Interviewer: The target is a thioredoxin-like fold domain-containing protein from an Acidobacteriota bacterium: MEAESYENPDLASFINENFVPLGVHINENRKNFHRFDVVWTPTVLVSNADGKERYRLEGYLSKDEFRAFLEMGLGRVAFMKKDFANAEKHYSNVLDQNPDSHFAPEAVYYRGVSNYSSTHDHTVLADVAKTFTEKYQDSEWALKSVPWLNE

The starting design is a 92-residue minibinder: MALDEIERRLRRAIRRAAGGFSPSQVRIEASPETVEEAEQIADRVIREEGEELAAEEDIELDATIPVLTFKKKGKDRSALLVDFEISRRRRQ

Predicted structure:
């Protein structure tokens, strides 16, 4: 298991600009107990302004994927407070920066739910389901979108 | 779906998620004609379970319930997407 440094100046600026008063918490105190299948360290949490957990990662990501994780966290913060326009924006940012991100299928799904919830455009959910017939077919989010197919 | 069944399934899903057995999102299907009542039930259940989990388990429950309407085989369908978060409060 390889650890990635969080000393990137561009990443630090992104965190400072977007995560006050929001929280990012990193726990690097635990070792990997491979024989016991324990998934740990670091644990990274995104919390809202009230300290409530919104998104969680256990393990390490590349710098680019960690930035995507943080953006997913911002989307989740907005989503849970029903700020669907801003949730959609954050999920779009994940996809705009890397449509092959580990987080891309989830971002497609929640961007669509957020867009529908803010606009009530009847076609949005069907468009999400169609996207999953073309991309990310093995993801759990593809399965969750199946009911929205208008065949 | 009967009102009792929606309530029972949601309470079970919340308790299973609190115990670590379920994801934090549950889809509850409803007809367009009953979806508003189903949403009111879900809001009440979330509030009641949240109070019980906080008192009994020191667990915070928070939720958002998007109401989705979409077409399937040319007919309007509705679902509640009950999206909730479970976290353990720290006591100091």
């Amino acid at each position: 298991m390889e650890a990635e440094s969080y000393e990137n100046p561009d990443l630090a600026s992104f965190i400072n600009e977007n995560f006050v008063p929001l929280g990012v918490h990193i726990n690097e105190n635990r070792k990997n107990f491979h024989r016991f299948d324990v998934v740990w360290t670091p644990t990274v949490l995104v919390s809202n302004a009230d300290g409530k957990e919104r998104y969680r990662l256990e393990g390490y990501l590349s710098k680019d994927e960690f930035r995507a994780f943080l953006e997913m966290g911002l989307g989740r913060v907005a989503f849970m407070k029903k700020d669907f326009a801003n949730a959609e924006k954050h999920y779009s940012n994940v996809l705009d920066q890397n449509p092959d991100s580990h987080f891309a299928p989830e971002a497609v799904y929640y961007r669509g739910v957020s867009n529908y919830s803010s606009t009530h455009d009847h076609t949005v959910l069907a468009d999400v389901a169609k996207t999953f017939t073309e991309k990310y077919q093995d993801s759990e989010w593809a399965l969750k979108s199946v009911p929205w197919l208008n065949e | 779906m009967a009102l009792d069944e929606i309530e029972r399934r949601l309470r079970r899903a919340i308790r299973r998620a609190a115990g670590g057995f379920s994801p934090s999102q549950v889809r509850i299907e409803a007809s367009p004609e009953t979806v508003e009542e189903a949403e009111q039930i879900a809001d009440r259940v979330i509030r009641e379970e949240g109070e019980e989990l906080a008192a009994e388990e020191d667990i915070e429950l928070d939720a958002t319930i998007p109401v989705l309407t979409f077409k399937k085989k040319g007919k309007d369908r509705s679902a509640l997407l009950v999206d909730f978060e479970i976290s353990r409060r720290r006591r100091q």

Where do they meet?

Designer: Binder strands lie across a largely helical target surface, with Arg54 and Arg76 on one side, Phe79, Met80 and Val113 in the middle, and Tyr116, Leu125 and Trp148 beyond. All structures and outcomes here are computed, not measured. Each variant is compared with the baseline, the best design so far.

Interviewer: Take S24L/D62E/G74K. Binder Asp62 forms a salt bridge with target Arg54, while loop residues Ser24 and Gly74 have no steady contact.

Designer: It is far less likely to bind, by the model, and has no reliable pose. Glutamate's extra length might misplace the charge, or the loop mutations might disturb the fold; their effects can't be separated.

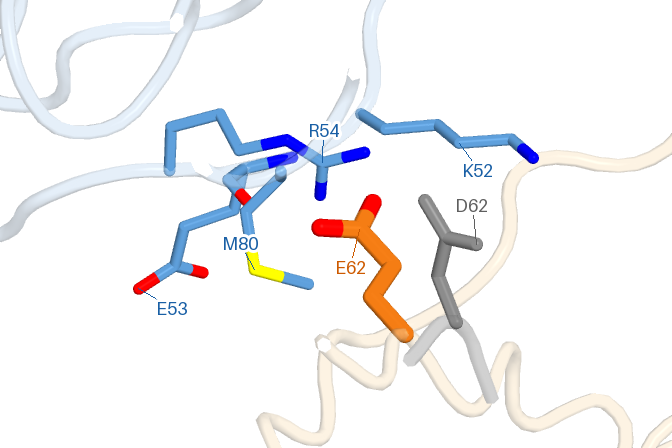
D62E overlaid on the earlier pose near target Lys52, Glu53, Arg54 and Met80, with the old side chain gray, the new orange and target residues blue. Throughout, dashed lines are the polar contacts of just the one model drawn; the discussion ignores those that don't recur across predictions.

Interviewer: What about T69F/F70G? Binder Thr69 makes a backbone hydrogen bond to target Tyr116, and Phe70 rests against target Leu125, Pro147 and Trp148.

Designer: The pair is predicted to be severely damaging, with no dependable placement. Glycine removes an aromatic ring and loosens the strand, a plausible but unisolated cause.

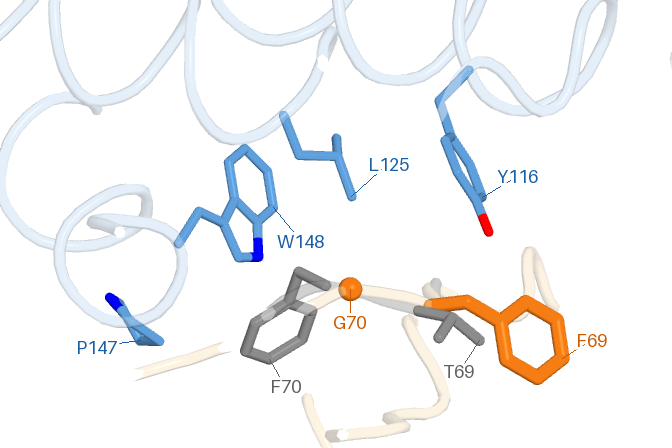
T69F/F70G overlaid on the earlier pose, with target Tyr116, Leu125, Pro147 and Trp148.

Interviewer: And P66Y? Binder Pro66 sits against target Phe79 and Val113.

Designer: It is far inferior by the score. The model can't settle on a complex, perhaps because tyrosine is too bulky here.

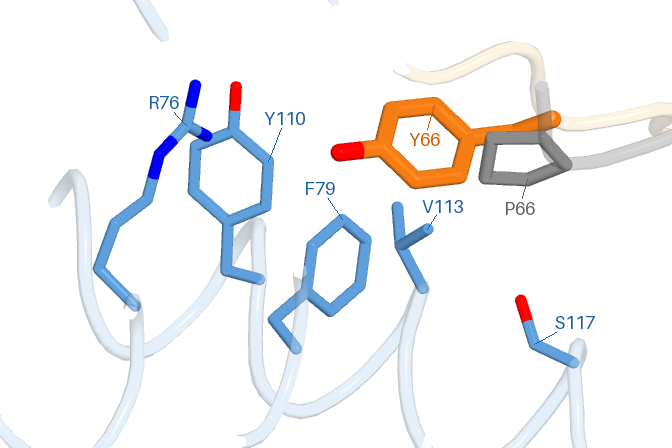
P66Y with target Arg76, Phe79, Tyr110, Val113 and Ser117.

Interviewer: In L68P/K72E, binder Leu68 contacts target Tyr116, Leu125 and Trp148, while Lys72 grazes target Val146, Pro147 and Leu149. What happens?

Designer: The variant is much less likely to bind, by the model, and its pose is uncertain. Lost packing, reversed charge or their combination could be responsible.

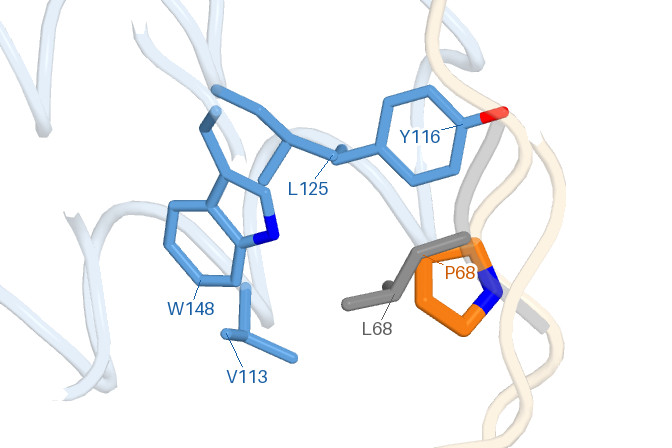
L68P overlaid on the earlier pose, with target Val113, Tyr116, Leu125 and Trp148.

Interviewer: How does P66N fare, replacing the proline beside target Phe79 and Val113?

Designer: It is predicted to be strongly advantageous and becomes the baseline. Asn66 lies against target Phe84. Binder Glu60 gains a salt bridge to target Lys52, Ile65 a backbone hydrogen bond to target Lys82, and Gln25 packing on target Tyr109, though binder Glu85 leaves target Met80. A compact residue without proline's constraints may let the strand settle.

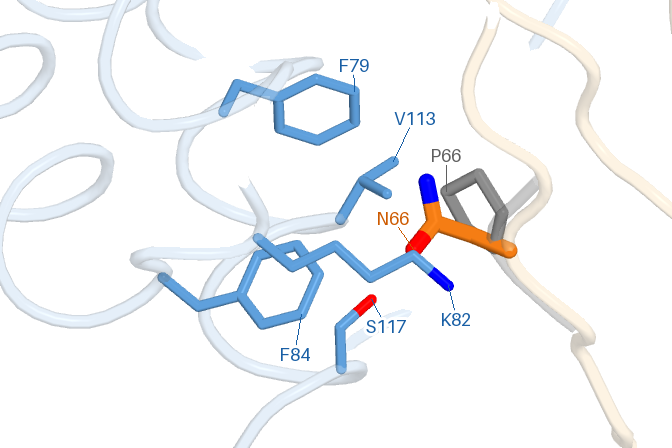
P66N with target Phe79, Lys82, Phe84, Val113 and Ser117.

Interviewer: Consider E60D/S87G. Binder Glu60 pairs with target Lys52, and Ser87 hydrogen-bonds to the backbone of target Glu53.

Designer: The pair is predicted to be tolerated, leaving the baseline unchanged. Asp60 keeps the salt bridge, Gly87 loses steady contact, and binder Lys72 gains a hydrogen bond to target Leu149's backbone. The serine's bond seems dispensable.

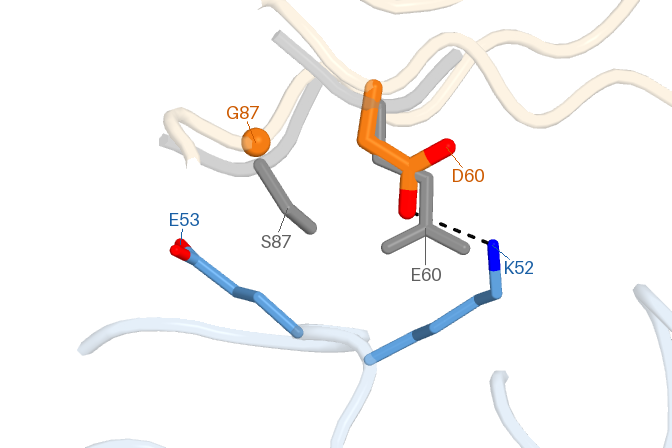
E60D/S87G with target Lys52 and Glu53.

Interviewer: What of N66T/T69F? Binder Asn66 touches target Phe84, and Thr69 has its backbone bond to target Tyr116.

Designer: This variant is superior by the score, and both mutations carry forward. Thr66 only brushes target Phe79, Val113 and Ser117, while Phe69 keeps the backbone bond. Binder Leu81 gains packing on target Trp148, Glu85 returns to target Met80, and Lys72 bonds to target Leu149's backbone. Both new residues suit strands, which may help, but neither earns individual credit.

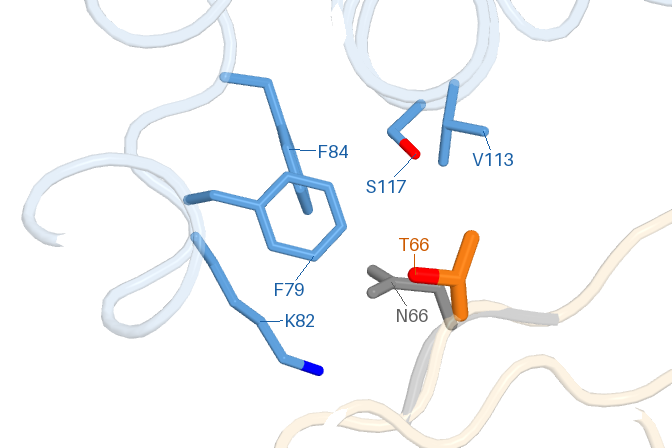
N66T with target Phe79, Lys82, Phe84, Val113 and Ser117.

Interviewer: And T66N/S87E? Binder Thr66 has those light contacts, and Ser87 bonds to target Glu53's backbone.

Designer: It is less likely to bind, by the model. Asn66 regains target Phe84, but Glu87 merely skims target Gly51, Lys52 and Glu53. Binder Asp62 loses a salt bridge to target Lys52, and Glu85 its packing on target Met80. Asparagine may suit the strand less well, or Glu87 may be repelled by nearby acids.

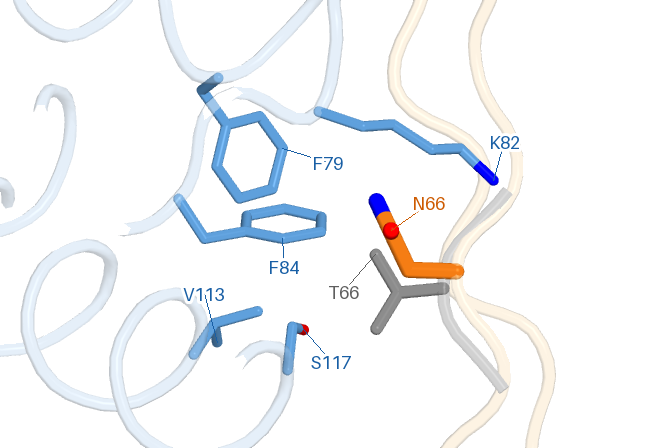
T66N with target Phe79, Lys82, Phe84, Val113 and Ser117.

Interviewer: D83N changes a binder aspartate that forms a salt bridge with target Arg76, hydrogen-bonds to target Tyr110 and touches target Phe79. How does it do?

Designer: It is predicted to be highly damaging. Asn83 hydrogen-bonds to Arg76 and Tyr110 and still touches Phe79, but the salt bridge is gone, as is binder Ile65's bond to target Lys82. Since the shape hardly changes, the charge is probably what matters.

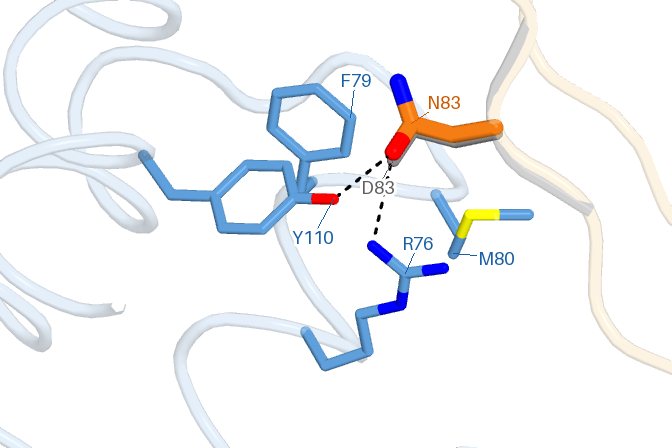
D83N with target Arg76, Phe79, Met80 and Tyr110.

Interviewer: What does K71P do, where binder Lys71 leans on target His122?

Designer: It is about level by the score and isn't kept. Pro71 still touches His122, and binder Phe70 adds contacts with target His122, Leu125 and Glu151. Hydrogen bonds from binder Ile65 and Lys72 disappear, possibly offsetting that gain.

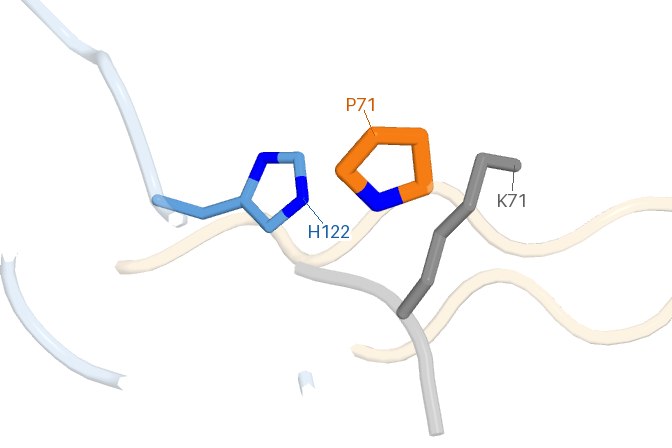
K71P beside target His122, with the old binder overlaid on the new pose.

Interviewer: Take D4E/T64M/E85D. Binder Asp4, in a helix, has no steady contact. Thr64 touches target Met80, and Glu85 touches target Arg54 and Met80 while pairing with target Arg76.

Designer: This variant is more likely to bind, by the model, and becomes the baseline. Met64 spreads across target Phe79, Met80, Lys82 and Phe84, and Asp85 forms salt bridges with both arginines. Glu4 makes no steady contact, and binder Ile65 loses its backbone bond. Wider hydrophobic cover and better charge pairing are both plausible reasons, though no mutation is isolated.

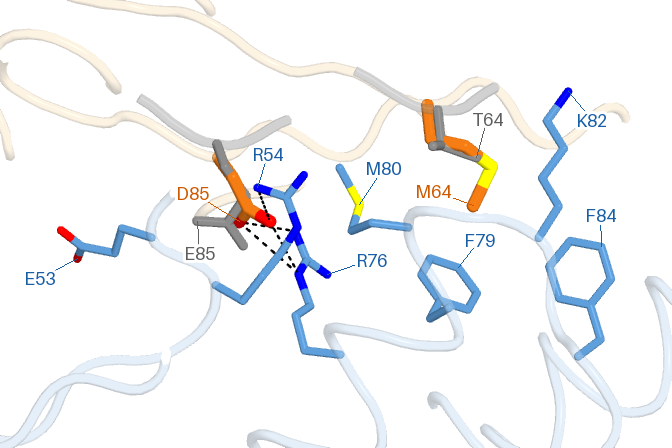
T64M/E85D with target Arg54, Arg76, Phe79, Met80, Lys82 and Phe84.

Interviewer: How about K71Q/S87T? Binder Lys71 contacts target His122, and Ser87 bonds to target Glu53's backbone.

Designer: They are predicted to be tolerated, so the baseline stands. Gln71 keeps His122, which binder Phe70 also reaches. Thr87 preserves the hydrogen bond and adds contact with target Lys52. Both positions seem permissive.

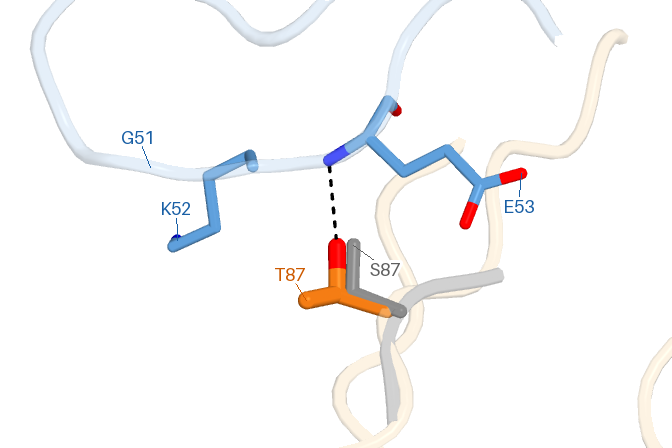
S87T with target Gly51, Lys52 and Glu53.

Interviewer: And E60D alone, at the binder glutamate paired with target Lys52?

Designer: It is about as likely to bind, by the model, and isn't adopted. Asp60 retains both packing and salt bridge, presumably because the flexible lysine accommodates either length.

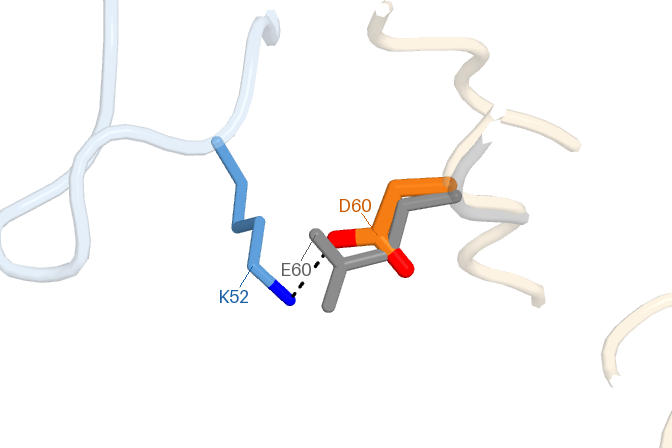
E60D with target Lys52.

Interviewer: Binder Leu81 nestles against target Val113 and Trp148. What comes of L81W?

Designer: It is markedly inferior by the score. Trp81 instead contacts and hydrogen-bonds to target Tyr109. Binder Gln25 loses its hold on that tyrosine, and Leu68 loses target Leu125. The large ring apparently doesn't fit leucine's space and displaces its neighbors.

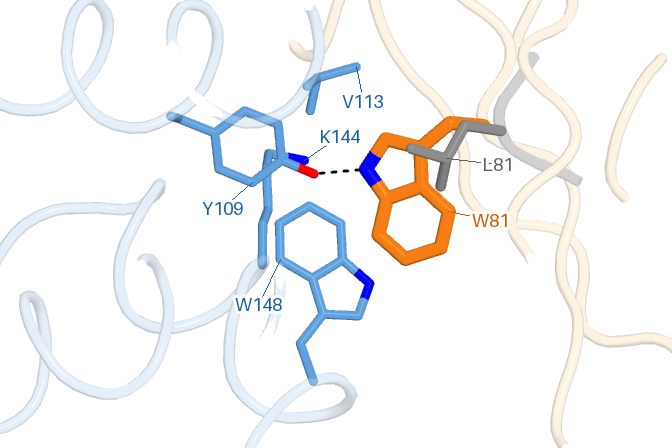
L81W with target Tyr109, Val113, Lys144 and Trp148.

Interviewer: What about V67K? Binder Val67 has only glancing contact with target Tyr116.

Designer: It is predicted to be tolerated, without replacing the baseline. Lys67 is just as marginal, suggesting that this side chain points mostly away from the target.

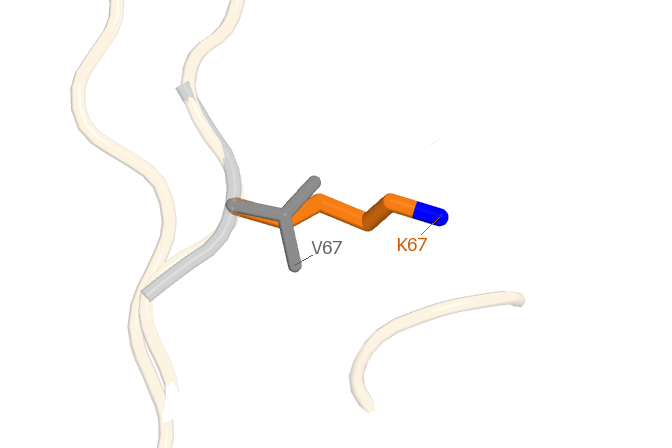
V67K, with no target residue close enough to be drawn.

Interviewer: Consider A63T/F70Q/D85V. Binder Ala63 grazes target Met80, Phe70 rests on target Trp148, and Asp85 bridges target Arg54 and Arg76.

Designer: It is far less likely to bind, by the model, with no trustworthy pose. Losing the aromatic ring or the acid could explain that, and a part for Thr63 can't be excluded.

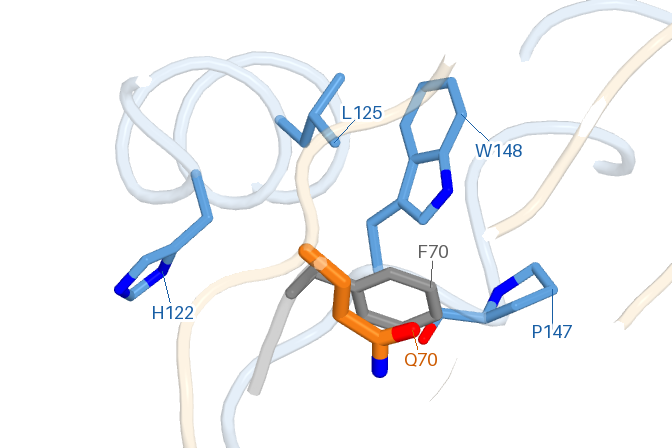
F70Q overlaid on the earlier pose, with target His122, Leu125, Pro147 and Trp148.

Interviewer: And L68P alone, where binder Leu68 contacts target Tyr116, Leu125 and Trp148?

Designer: It is roughly equal by the score and isn't kept. Pro68 retains only Tyr116, while binder Thr66 gains target Phe84 and Asp83 gains target Met80, perhaps compensating. The earlier L68P/K72E result may therefore reflect K72E or the different background.

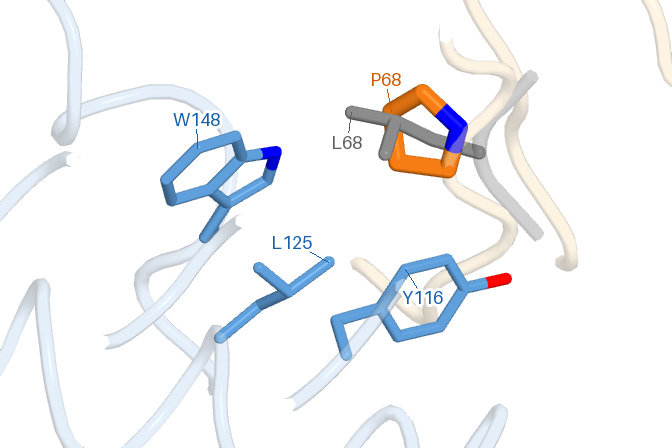
L68P with target Tyr116, Leu125 and Trp148.

Interviewer: Which design comes out best overall?

Designer: The one carrying D4E/T64M/P66T/T69F/E85D, which is far superior to the start by the score and has a confidently predicted interface.

Its sequence is: MALEEIERRLRRAIRRAAGGFSPSQVRIEASPETVEEAEQIADRVIREEGEELAAEEDIELDAMITVLFFKKKGKDRSALLVDFDISRRRRQ

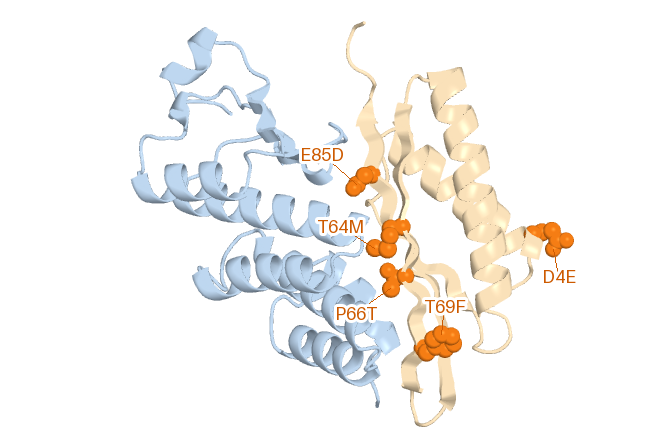
The whole final complex, with the target pale blue, the binder pale orange and side chains that differ from the start as orange spheres.

Interviewer: So what does this target want from a binder?

Designer: The predictions favor acids facing its basic side. The clearest case is binder Asp83 against target Arg76, supported by binder Asp85 at both arginines, Asp62 at target Lys52 and Arg54, and either acid at binder position 60.

They also favor fitted hydrophobic side chains: binder Leu81 against target Val113 and Trp148 and, on less direct evidence, Met64 over target Phe79, Met80 and Phe84, and Phe70 on Trp148. Binder position 66 does best with a compact residue such as threonine, while 69 holds target Tyr116 through its backbone. Binder positions 67, 68, 71 and 87 allow some variation.

The predictions argue against neutralizing binder Asp83, putting tryptophan at 81, or having proline or tyrosine at 66. Removing the ring at 70 or the acid at 85 also looks risky, although those mutations only appear alongside others.